# Nanobody substitutions against a cyclophilin-like fold protein

The target is a cyclophilin-like fold protein from Prolixibacteraceae.

Target sequence: MKIRIHSKNTVLTATLNESKTAINFAALLPVNLNLDDYGQSSKISKLAQRLDVTDADDGFAPKAGDIIYFAPLGNIAIFYEDVKYSSGLIKIGELDGNAKALKAIENIKARIDLTEQDAYNVLSMLKNKELQEDE

Starting nanobody, numbered sequentially along the chain: QVQLQESGGGLVQPGGSLRLSCAASGRISSNSVMSWFRQAPGKEREFVATAYGDDDETFYADSVQGRFTVSRDNAKNTVYLQMNSLKPEDTAVYYCAISDDDGSSFGFDYWGQGTQVTVSS

Folding the sequences together gives this model.
């Protein structure tokens, strides 16, 4: 599933995976996020809602380009450097292009969206996952 | 300025229980996130549990799910960690941490000095 990250002068694209956490993120779209540099490794923003992490692994070791949800704080992060494994990190997708260019940008005011067809598909995916859990 | 003080650590046998407390001095927002971390000798600090400030929701590392319970008392600015069915691998210094949400903070702003938990026969 493709998402678009619109900033002042650039549109980036990314591909979300099919995890429950990634589908939950897609269901929030479109969103406006203020992505700030964190730890000289990622651009991060808090989400207005916590995502469902019930099917996620305990942690992850991010690579440059990874889009990560940090469950303890409810943050979305786009990494531009490789970072050690940490618990609470959940990969939901990755940038399609060169992530290291993000390092030079201090702050990214972004609008993130997906197509109308993918928005319908996301709602269907959420409904199917909920029915499976109710079995 | 917020200061955190952990208490309740100690020596316990495998299968035993401990209750940790962390009291915050100073003002924190009602929407702050209060969490427990731990660090065993020679290992990286790892996440244990989170109590969210805006409701009664919690989140746990897989290694402690079902054994540990985090709770908070907002009137006392205190977070608790009830640790049951303790195992030797739970031996660590336990830290509390607070992320005070102001819309731009993305990490934990305040850390305690830690309390030692030792699980040994």
């Amino acid at each position: 599933m493709k998402i678009r990250i619109h900033s002042k002068n650039t549109v980036l694209t990314a591909t979300l995976n099919e995890s429950k956490t990634a589908i939950n993120f897609a269901a929030l779209l479109p969103v406006n996020l203020n992505l700030d540099d964190y730890g000289q490794s990622s651009k991060i923003s808090k989400l207005a809602q916590r995502l469902d992490v019930t099917d996620a692994d305990d942690g992850f070791a991010p690579k440059a380009g990874d889009i990560i949800y940090f469950a303890p704080l409810g943050n979305i992060a786009i990494f531009y450097e490789d970072v050690k494994y940490s618990s609470g990190l959940i990969k939901i997708g990755e940038l399609d292009g060169n992530a290291k260019a993000l390092k030079a940008i201090e702050n990214i005011k972004a609008r993130i969206d997906l197509t109308e067809q993918d928005a319908y598909n996301v709602l269907s995916m959420l409904k199917n996952k909920e029915l499976q859990e109710d079995e | 300025q917020v200061q955190l003080q952990e208490s309740g650590g100690g020596l316990v046998q495998p299968g035993g229980s401990l209750r940790l407390s962390c009291a915050a001095s100073g003002r924190i927002s009602s929407n702050s996130v209060m969490s427990w971390f731990r660090q065993a000798p020679g290992k990286e600090r790892e996440f244990v549990a989170t109590a969210y400030g805006d409701d009664d929701e919690t989140f746990y590392a897989d290694s402690v799910q079902g054994r540990f319970t985090v709770s908070r008392d907002n009137a006392k600015n205190t977070v608790y960690l009830q640790m049951n069915s303790l195992k030797p691998e739970d031996t660590a210094v336990y830290y509390c941490a607070i992320s005070d949400d102001d819309g731009s903070s993305f990490g934990f702003d305040y850390w305690g000095q830690g309390t030692q938990v030792t699980v040994s026969s």

However plausible, the structures and binding effects described here are computed, not measured.

## 1. Proline in place of Tyr52

The binder's Tyr52, in CDR2, rests against target Arg50 and hydrogen-bonds to the backbone of target Ala71. Applied to this binder, proline here is predicted to be detrimental to binding. No reliable complex emerges, perhaps because proline removes the aromatic ring and constrains the loop. The starting design remains the incumbent.

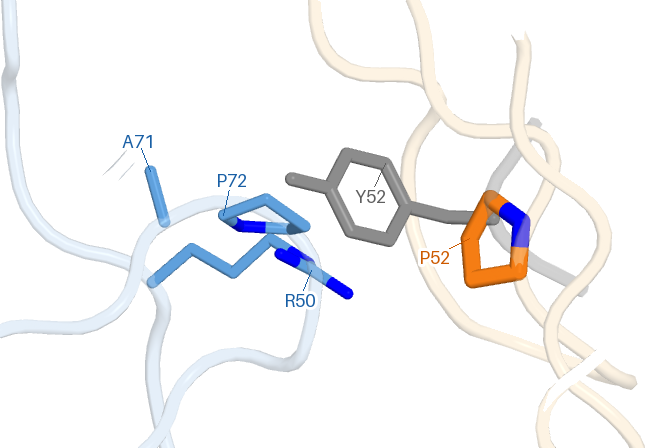
Proline (orange) in place of Tyr52 (gray), with target Arg50, Ala71 and Pro72 (blue). Throughout, dashed lines are the polar contacts of just the one model drawn; the discussion ignores those that don't recur across predictions.

## 2. Leucine in place of Ser99

The binder's Ser99, in CDR3, touches target Leu73. If leucine were substituted, binding would probably be severely compromised relative to the incumbent. The variant cannot be placed with confidence, which suggests too little room for a larger side chain.

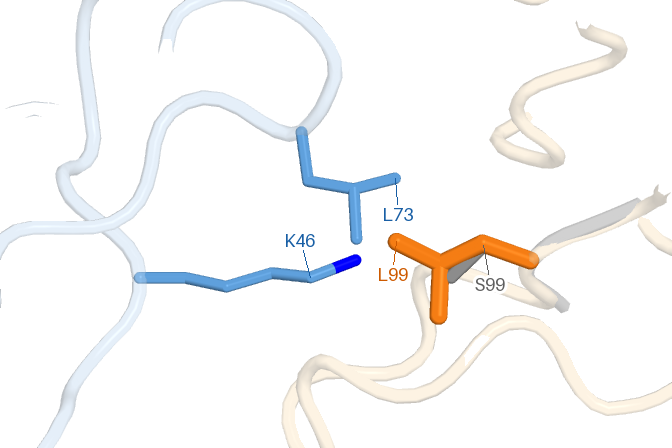
Leucine in place of Ser99, overlaid on the incumbent's pose beside target Lys46 and Leu73.

## 3. Threonine in place of Ser99

Threonine adds a methyl group to the same binder serine beside target Leu73. The variant is predicted to bind far less strongly than the incumbent. Its binding mode is unresolved although the hydroxyl remains, so bulk or branching is the likely problem.

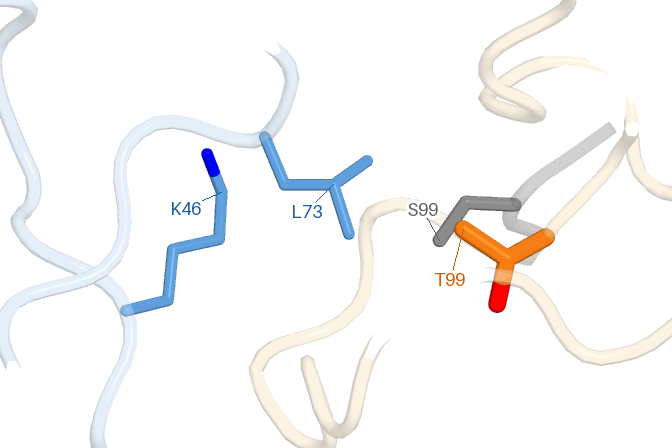
Threonine in place of Ser99, with target Lys46 and Leu73.

## 4. Valine in place of Phe59, glycine in place of Ser104

The binder's Phe59, in CDR2, lies against target Val53, Ala71 and Pro72, while its CDR3 Ser104 has no lasting target contact. The binder with valine and glycine at these positions is a stronger predicted hit than the incumbent.

Val59 keeps only the Ala71 contact, and Gly104 gains none. Elsewhere, binder Thr50 gains a hydrogen bond to the backbone of target Pro72, and binder Ser105 a backbone hydrogen bond to target Lys46. Binder Glu44 loses its salt bridge to target Lys84, and binder Asp62 and Phe106 stop packing against target Asp58 and Asp36, respectively. Binder Glu46 approaches the like-charged target Asp58.

The interface may settle differently around a smaller side chain and a more flexible loop, though this variant cannot separate the two effects. Both substitutions carry forward.

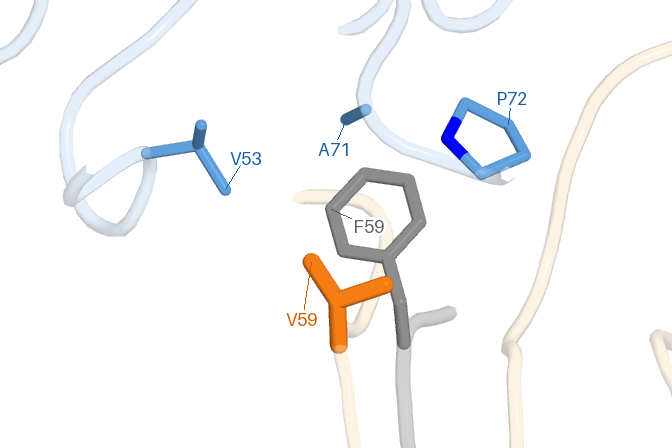
Valine in place of Phe59, with target Val53, Ala71 and Pro72.

## 5. Serine in place of Asp101

The binder's Asp101, in CDR3, leans on target Lys46 and forms a salt bridge with it. With serine there, predicted binding holds roughly steady. Ser101 only grazes the lysine, so the bridge may add little, as is common for ion pairs near water. The incumbent keeps Asp101.

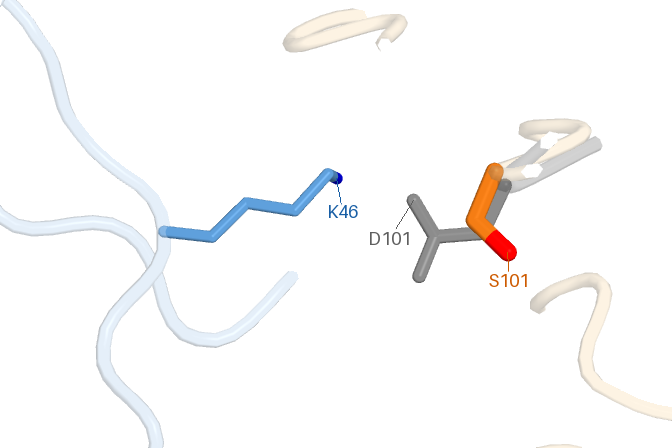
Serine in place of Asp101, with target Lys46.

## 6. Histidine in place of Phe106, serine in place of Phe108

In the binder's CDR3, Phe106 contacts target Tyr38, Ile44, Ser45 and Lys46 and makes a backbone hydrogen bond to Asn75. Binder Phe108 covers target Phe70, Pro72 and Leu73. The change to histidine and serine seems to hurt predicted binding badly. No dependable pose results, probably because polar side chains replace nonpolar packing, but neither substitution can be blamed alone.

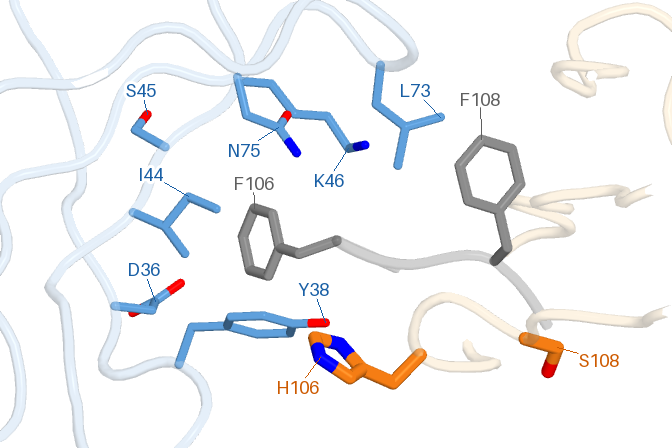
Histidine and serine in place of Phe106 and Phe108, overlaid on the incumbent's pose near target Tyr38, Ile44, Lys46 and Leu73.

## 7. Tyrosine in place of Thr50

The binder's Thr50, in CDR2, sits against target Pro72 and hydrogen-bonds to its backbone. Applied to the incumbent, tyrosine is predicted to be highly detrimental to binding. The docking is uncertain; the ring is probably too large, and its hydroxyl too distant to make the same bond.

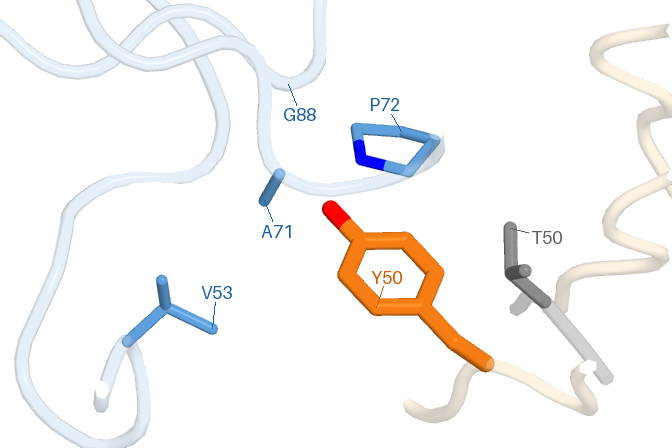
Tyrosine in place of Thr50, with target Val53, Ala71, Pro72 and Gly88.

## 8. Glutamine in place of Phe108

The binder's Phe108 meets the nonpolar patch of target Phe70, Pro72 and Leu73. If glutamine were substituted, binding would probably be greatly compromised. No trustworthy arrangement is found, and a flexible polar amide presumably suits this patch poorly.

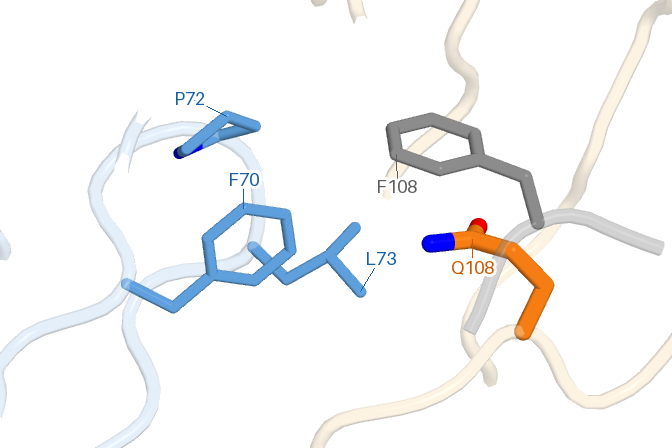
Glutamine in place of Phe108, with target Phe70, Pro72 and Leu73.

## 9. Isoleucine in place of Thr50

Binder Thr50, hydrogen-bonded to the backbone of target Pro72, becomes the similarly branched isoleucine. The variant is predicted to bind much less strongly than the incumbent. It has no well-defined pose. Together with the tyrosine result, this suggests a need for a small side chain with a hydroxyl.

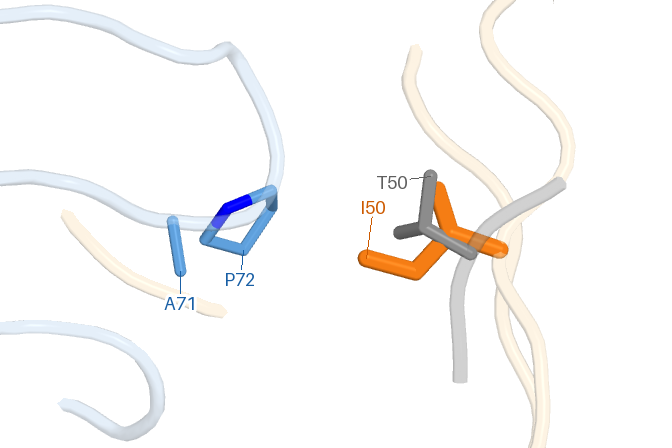
Isoleucine in place of Thr50, with target Ala71 and Pro72.

## 10. Leucine in place of Tyr52

Binder Tyr52 still contacts target Arg50 and the Ala71 backbone. The binder with leucine here is a far weaker predicted hit than the incumbent. Its contacts cannot be assigned reliably, but leucine may lack the flat face needed to lie against arginine.

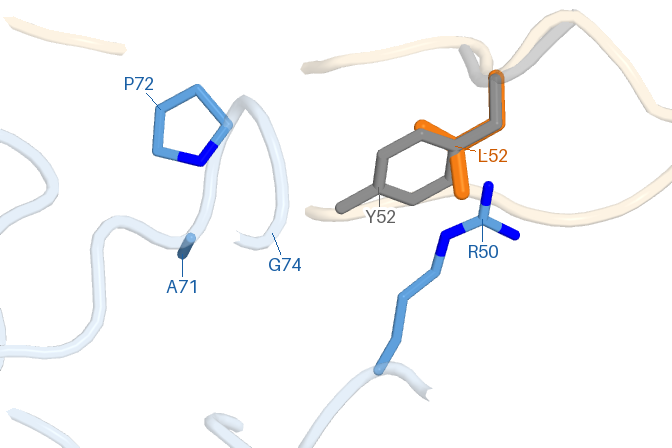
Leucine in place of Tyr52, overlaid on the incumbent's pose near target Arg50, Ala71, Pro72 and Gly74.

## 11. Arginine in place of Tyr52

Arginine replaces the same binder tyrosine, next to target Arg50 and Ala71. Modelled binding drops steeply. No convincing complex forms, plausibly because the ring is lost and two positive charges are brought together.

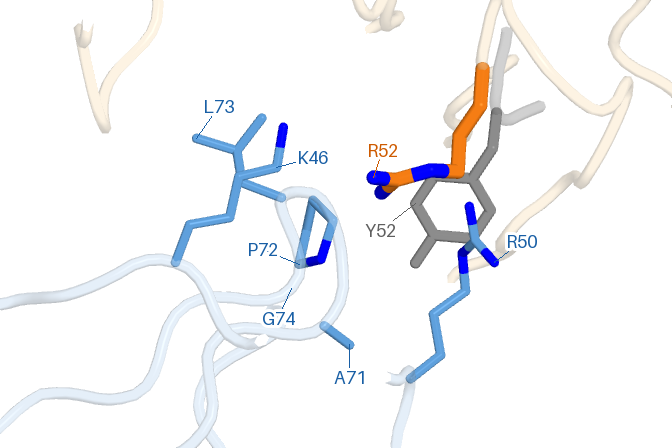
Arginine in place of Tyr52, with target Lys46, Arg50 and Ala71 through Gly74.

## 12. Alanine in place of Ser99, tyrosine in place of Phe108

Binder Ser99 and Phe108 both touch target Leu73, and Phe108 also reaches target Phe70 and Pro72. The change to alanine and tyrosine seems to hurt predicted binding.

Ala99 keeps its contact, while Tyr108 retains Phe70 and Leu73 but loses Pro72. Binder Ser105 loses its bond to target Lys46 and binder Phe106 leaves target Ser45, though binder Glu46 also moves away from the like-charged target Asp58. The added hydroxyl might displace CDR3, but alanine could contribute too.

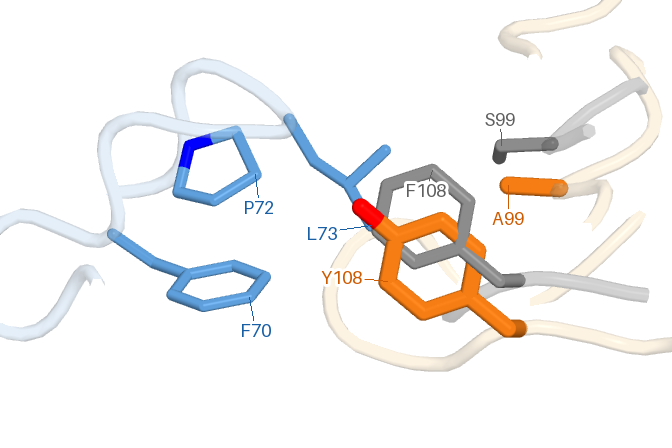
Alanine and tyrosine in place of Ser99 and Phe108, with target Phe70, Pro72 and Leu73.

## 13. Leucine in place of Phe108

Leucine replaces the binder ring that rests on target Phe70, Pro72 and Leu73. Applied to the incumbent, it is predicted to be very detrimental to binding. The pose is undetermined. Nonpolar character alone appears insufficient, and the ring's size and shape probably matter.

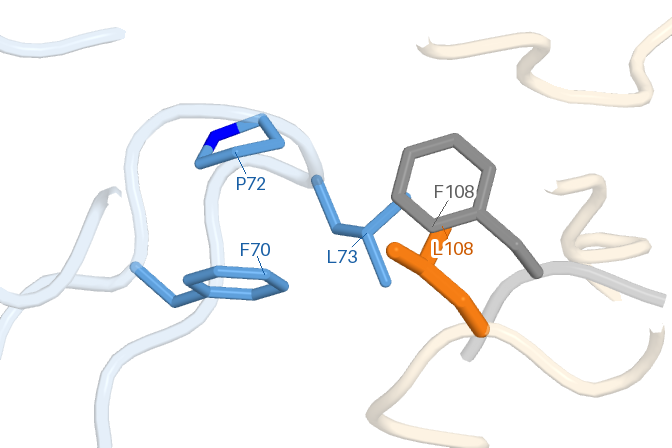
Leucine in place of Phe108, with target Phe70, Pro72 and Leu73.

## 14. Phenylalanine in place of Tyr52

Phenylalanine removes the hydroxyl from binder Tyr52, which touches target Arg50 and hydrogen-bonds to the Ala71 backbone. If this substitution were made, binding would probably be improved.

Phe52 loses the hydrogen bond, keeps Arg50 and adds target Pro72 and Leu73. Binder Phe37 now meets Pro72 as well, and binder Glu57 packs against Arg50. A fully nonpolar ring seems to fit this loop well enough to outweigh the lost bond. This variant becomes the incumbent.

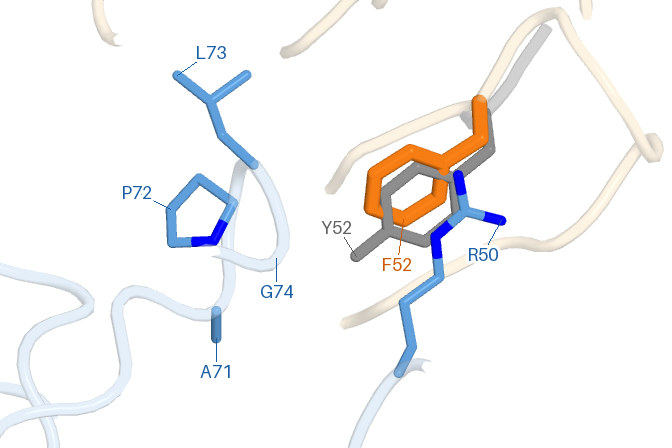
Phenylalanine in place of Tyr52, with target Arg50 and Ala71 through Gly74.

## 15. Phenylalanine in place of Val59

Binder Val59, now only brushing target Val53 and Ala71, reverts to phenylalanine. The variant is predicted to bind less strongly than the incumbent.

The ring packs against both residues, but binder Phe37 loses target Pro72 and binder Phe106 loses target Tyr38. Binder Asp62 shifts from near target Asp55 to near target Asp58. Bulk here seems to gain local contact at the expense of fit elsewhere, so valine stays.

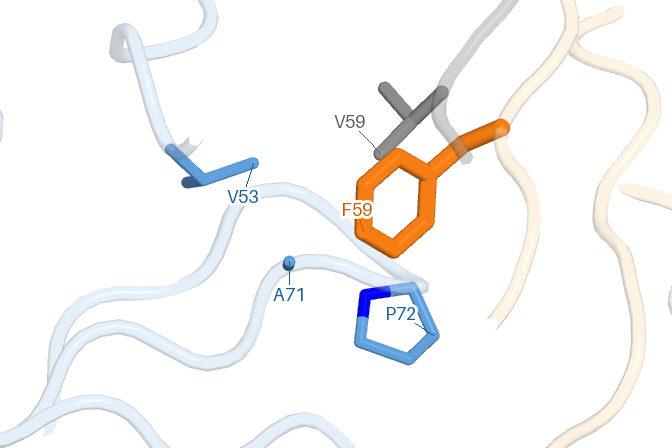
Phenylalanine in place of Val59, with target Val53, Ala71 and Pro72.

## 16. Histidine in place of Phe52

Binder Phe52 lies against target Arg50, Pro72 and Leu73. The binder with histidine here is a much weaker predicted hit than the incumbent.

His52 touches and hydrogen-bonds to Arg50 but gives up Pro72 and Leu73. Binder Phe37 and Phe106 also lose target Pro72 and Lys46, respectively. A smaller, polar ring apparently cannot replace the nonpolar packing.

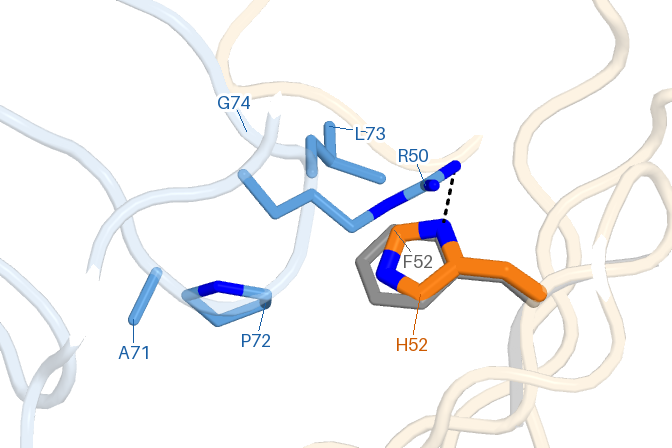
Histidine in place of Phe52, with target Arg50 and Ala71 through Gly74.

## 17. Asparagine in place of both Asp101 and Ser105

Both binder residues engage target Lys46, Asp101 by a salt bridge and Ser105 by a backbone hydrogen bond. With two asparagines, computed binding drops.

Neither keeps a stable target contact, and binder Phe106 loses its backbone bond to target Asn75. Since serine is tolerated at 101, the change at 105 may be disturbing the loop, though neither asparagine is tested alone.

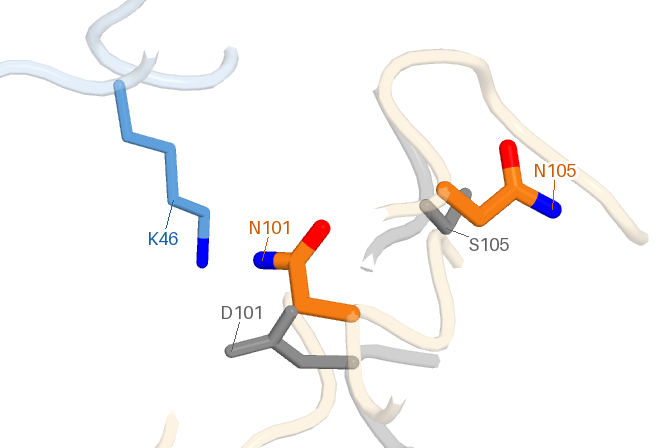
Asparagines in place of Asp101 and Ser105, with target Lys46.

## 18. Serine in place of Asp55

The binder's Asp55, in CDR2, forms a salt bridge with target Arg50. The change to serine seems to help predicted binding.

Ser55 scarcely reaches Arg50. Binder Val59 settles against target Ala71, binder Phe37 leaves target Pro72, and binder Asp62 nears the like-charged target Asp58. These contacts do not clearly explain the gain. Binder Asp54 and Glu57 still pair with Arg50, so another acid may be redundant. Serine carries forward.

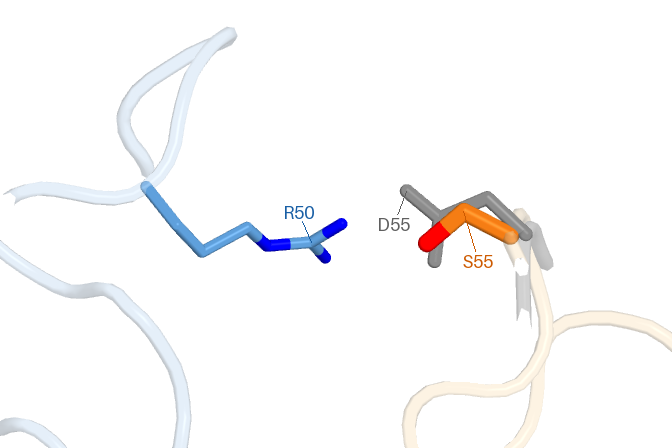
Serine in place of binder Asp55, with target Arg50.

## The best design

The final incumbent carries Phe52, Ser55, Val59 and Gly104. It is predicted to bind far better than the starting design, with moderate confidence in the modelled interface.

Final sequence: QVQLQESGGGLVQPGGSLRLSCAASGRISSNSVMSWFRQAPGKEREFVATAFGDSDETVYADSVQGRFTVSRDNAKNTVYLQMNSLKPEDTAVYYCAISDDDGGSFGFDYWGQGTQVTVSS

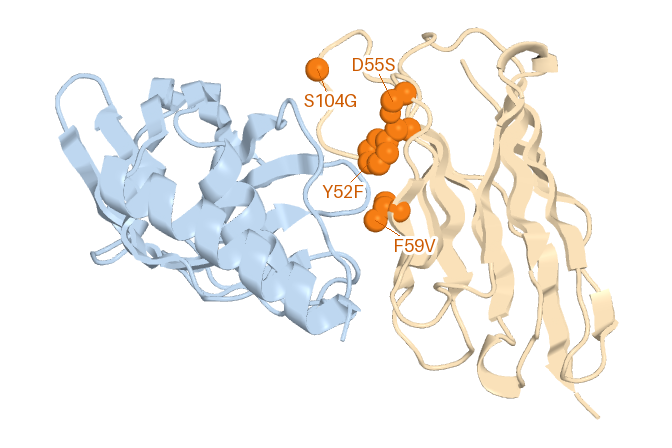
The final complex, with the target pale blue, the binder pale orange and side chains that differ from the start as orange spheres.

## What this target wants from a binder

The predictions favor nonpolar rings around the target's Phe70 to Leu73 stretch. Phenylalanine is the best residue tried at binder positions 52 and 108, and framework Phe47 also rests on target Pro72. Binder Phe106 covers the patch around target Tyr38 and Ile44, although its contribution is not isolated.

Between these rings, the predictions favor small binder residues: threonine at 50 for its hydrogen bond, serine at 99, and valine over phenylalanine at 59. Binder Asp54 and Glu57 appear sufficient for target Arg50, with serine preferred at binder position 55. At target Lys46, the salt bridge looks dispensable, while the backbone bond from binder Ser105 may be worth preserving.

The changes to avoid, on these predictions, are added bulk at binder positions 50, 59 and 99, and aliphatic, polar or charged replacements for the phenylalanines at 52 and 108.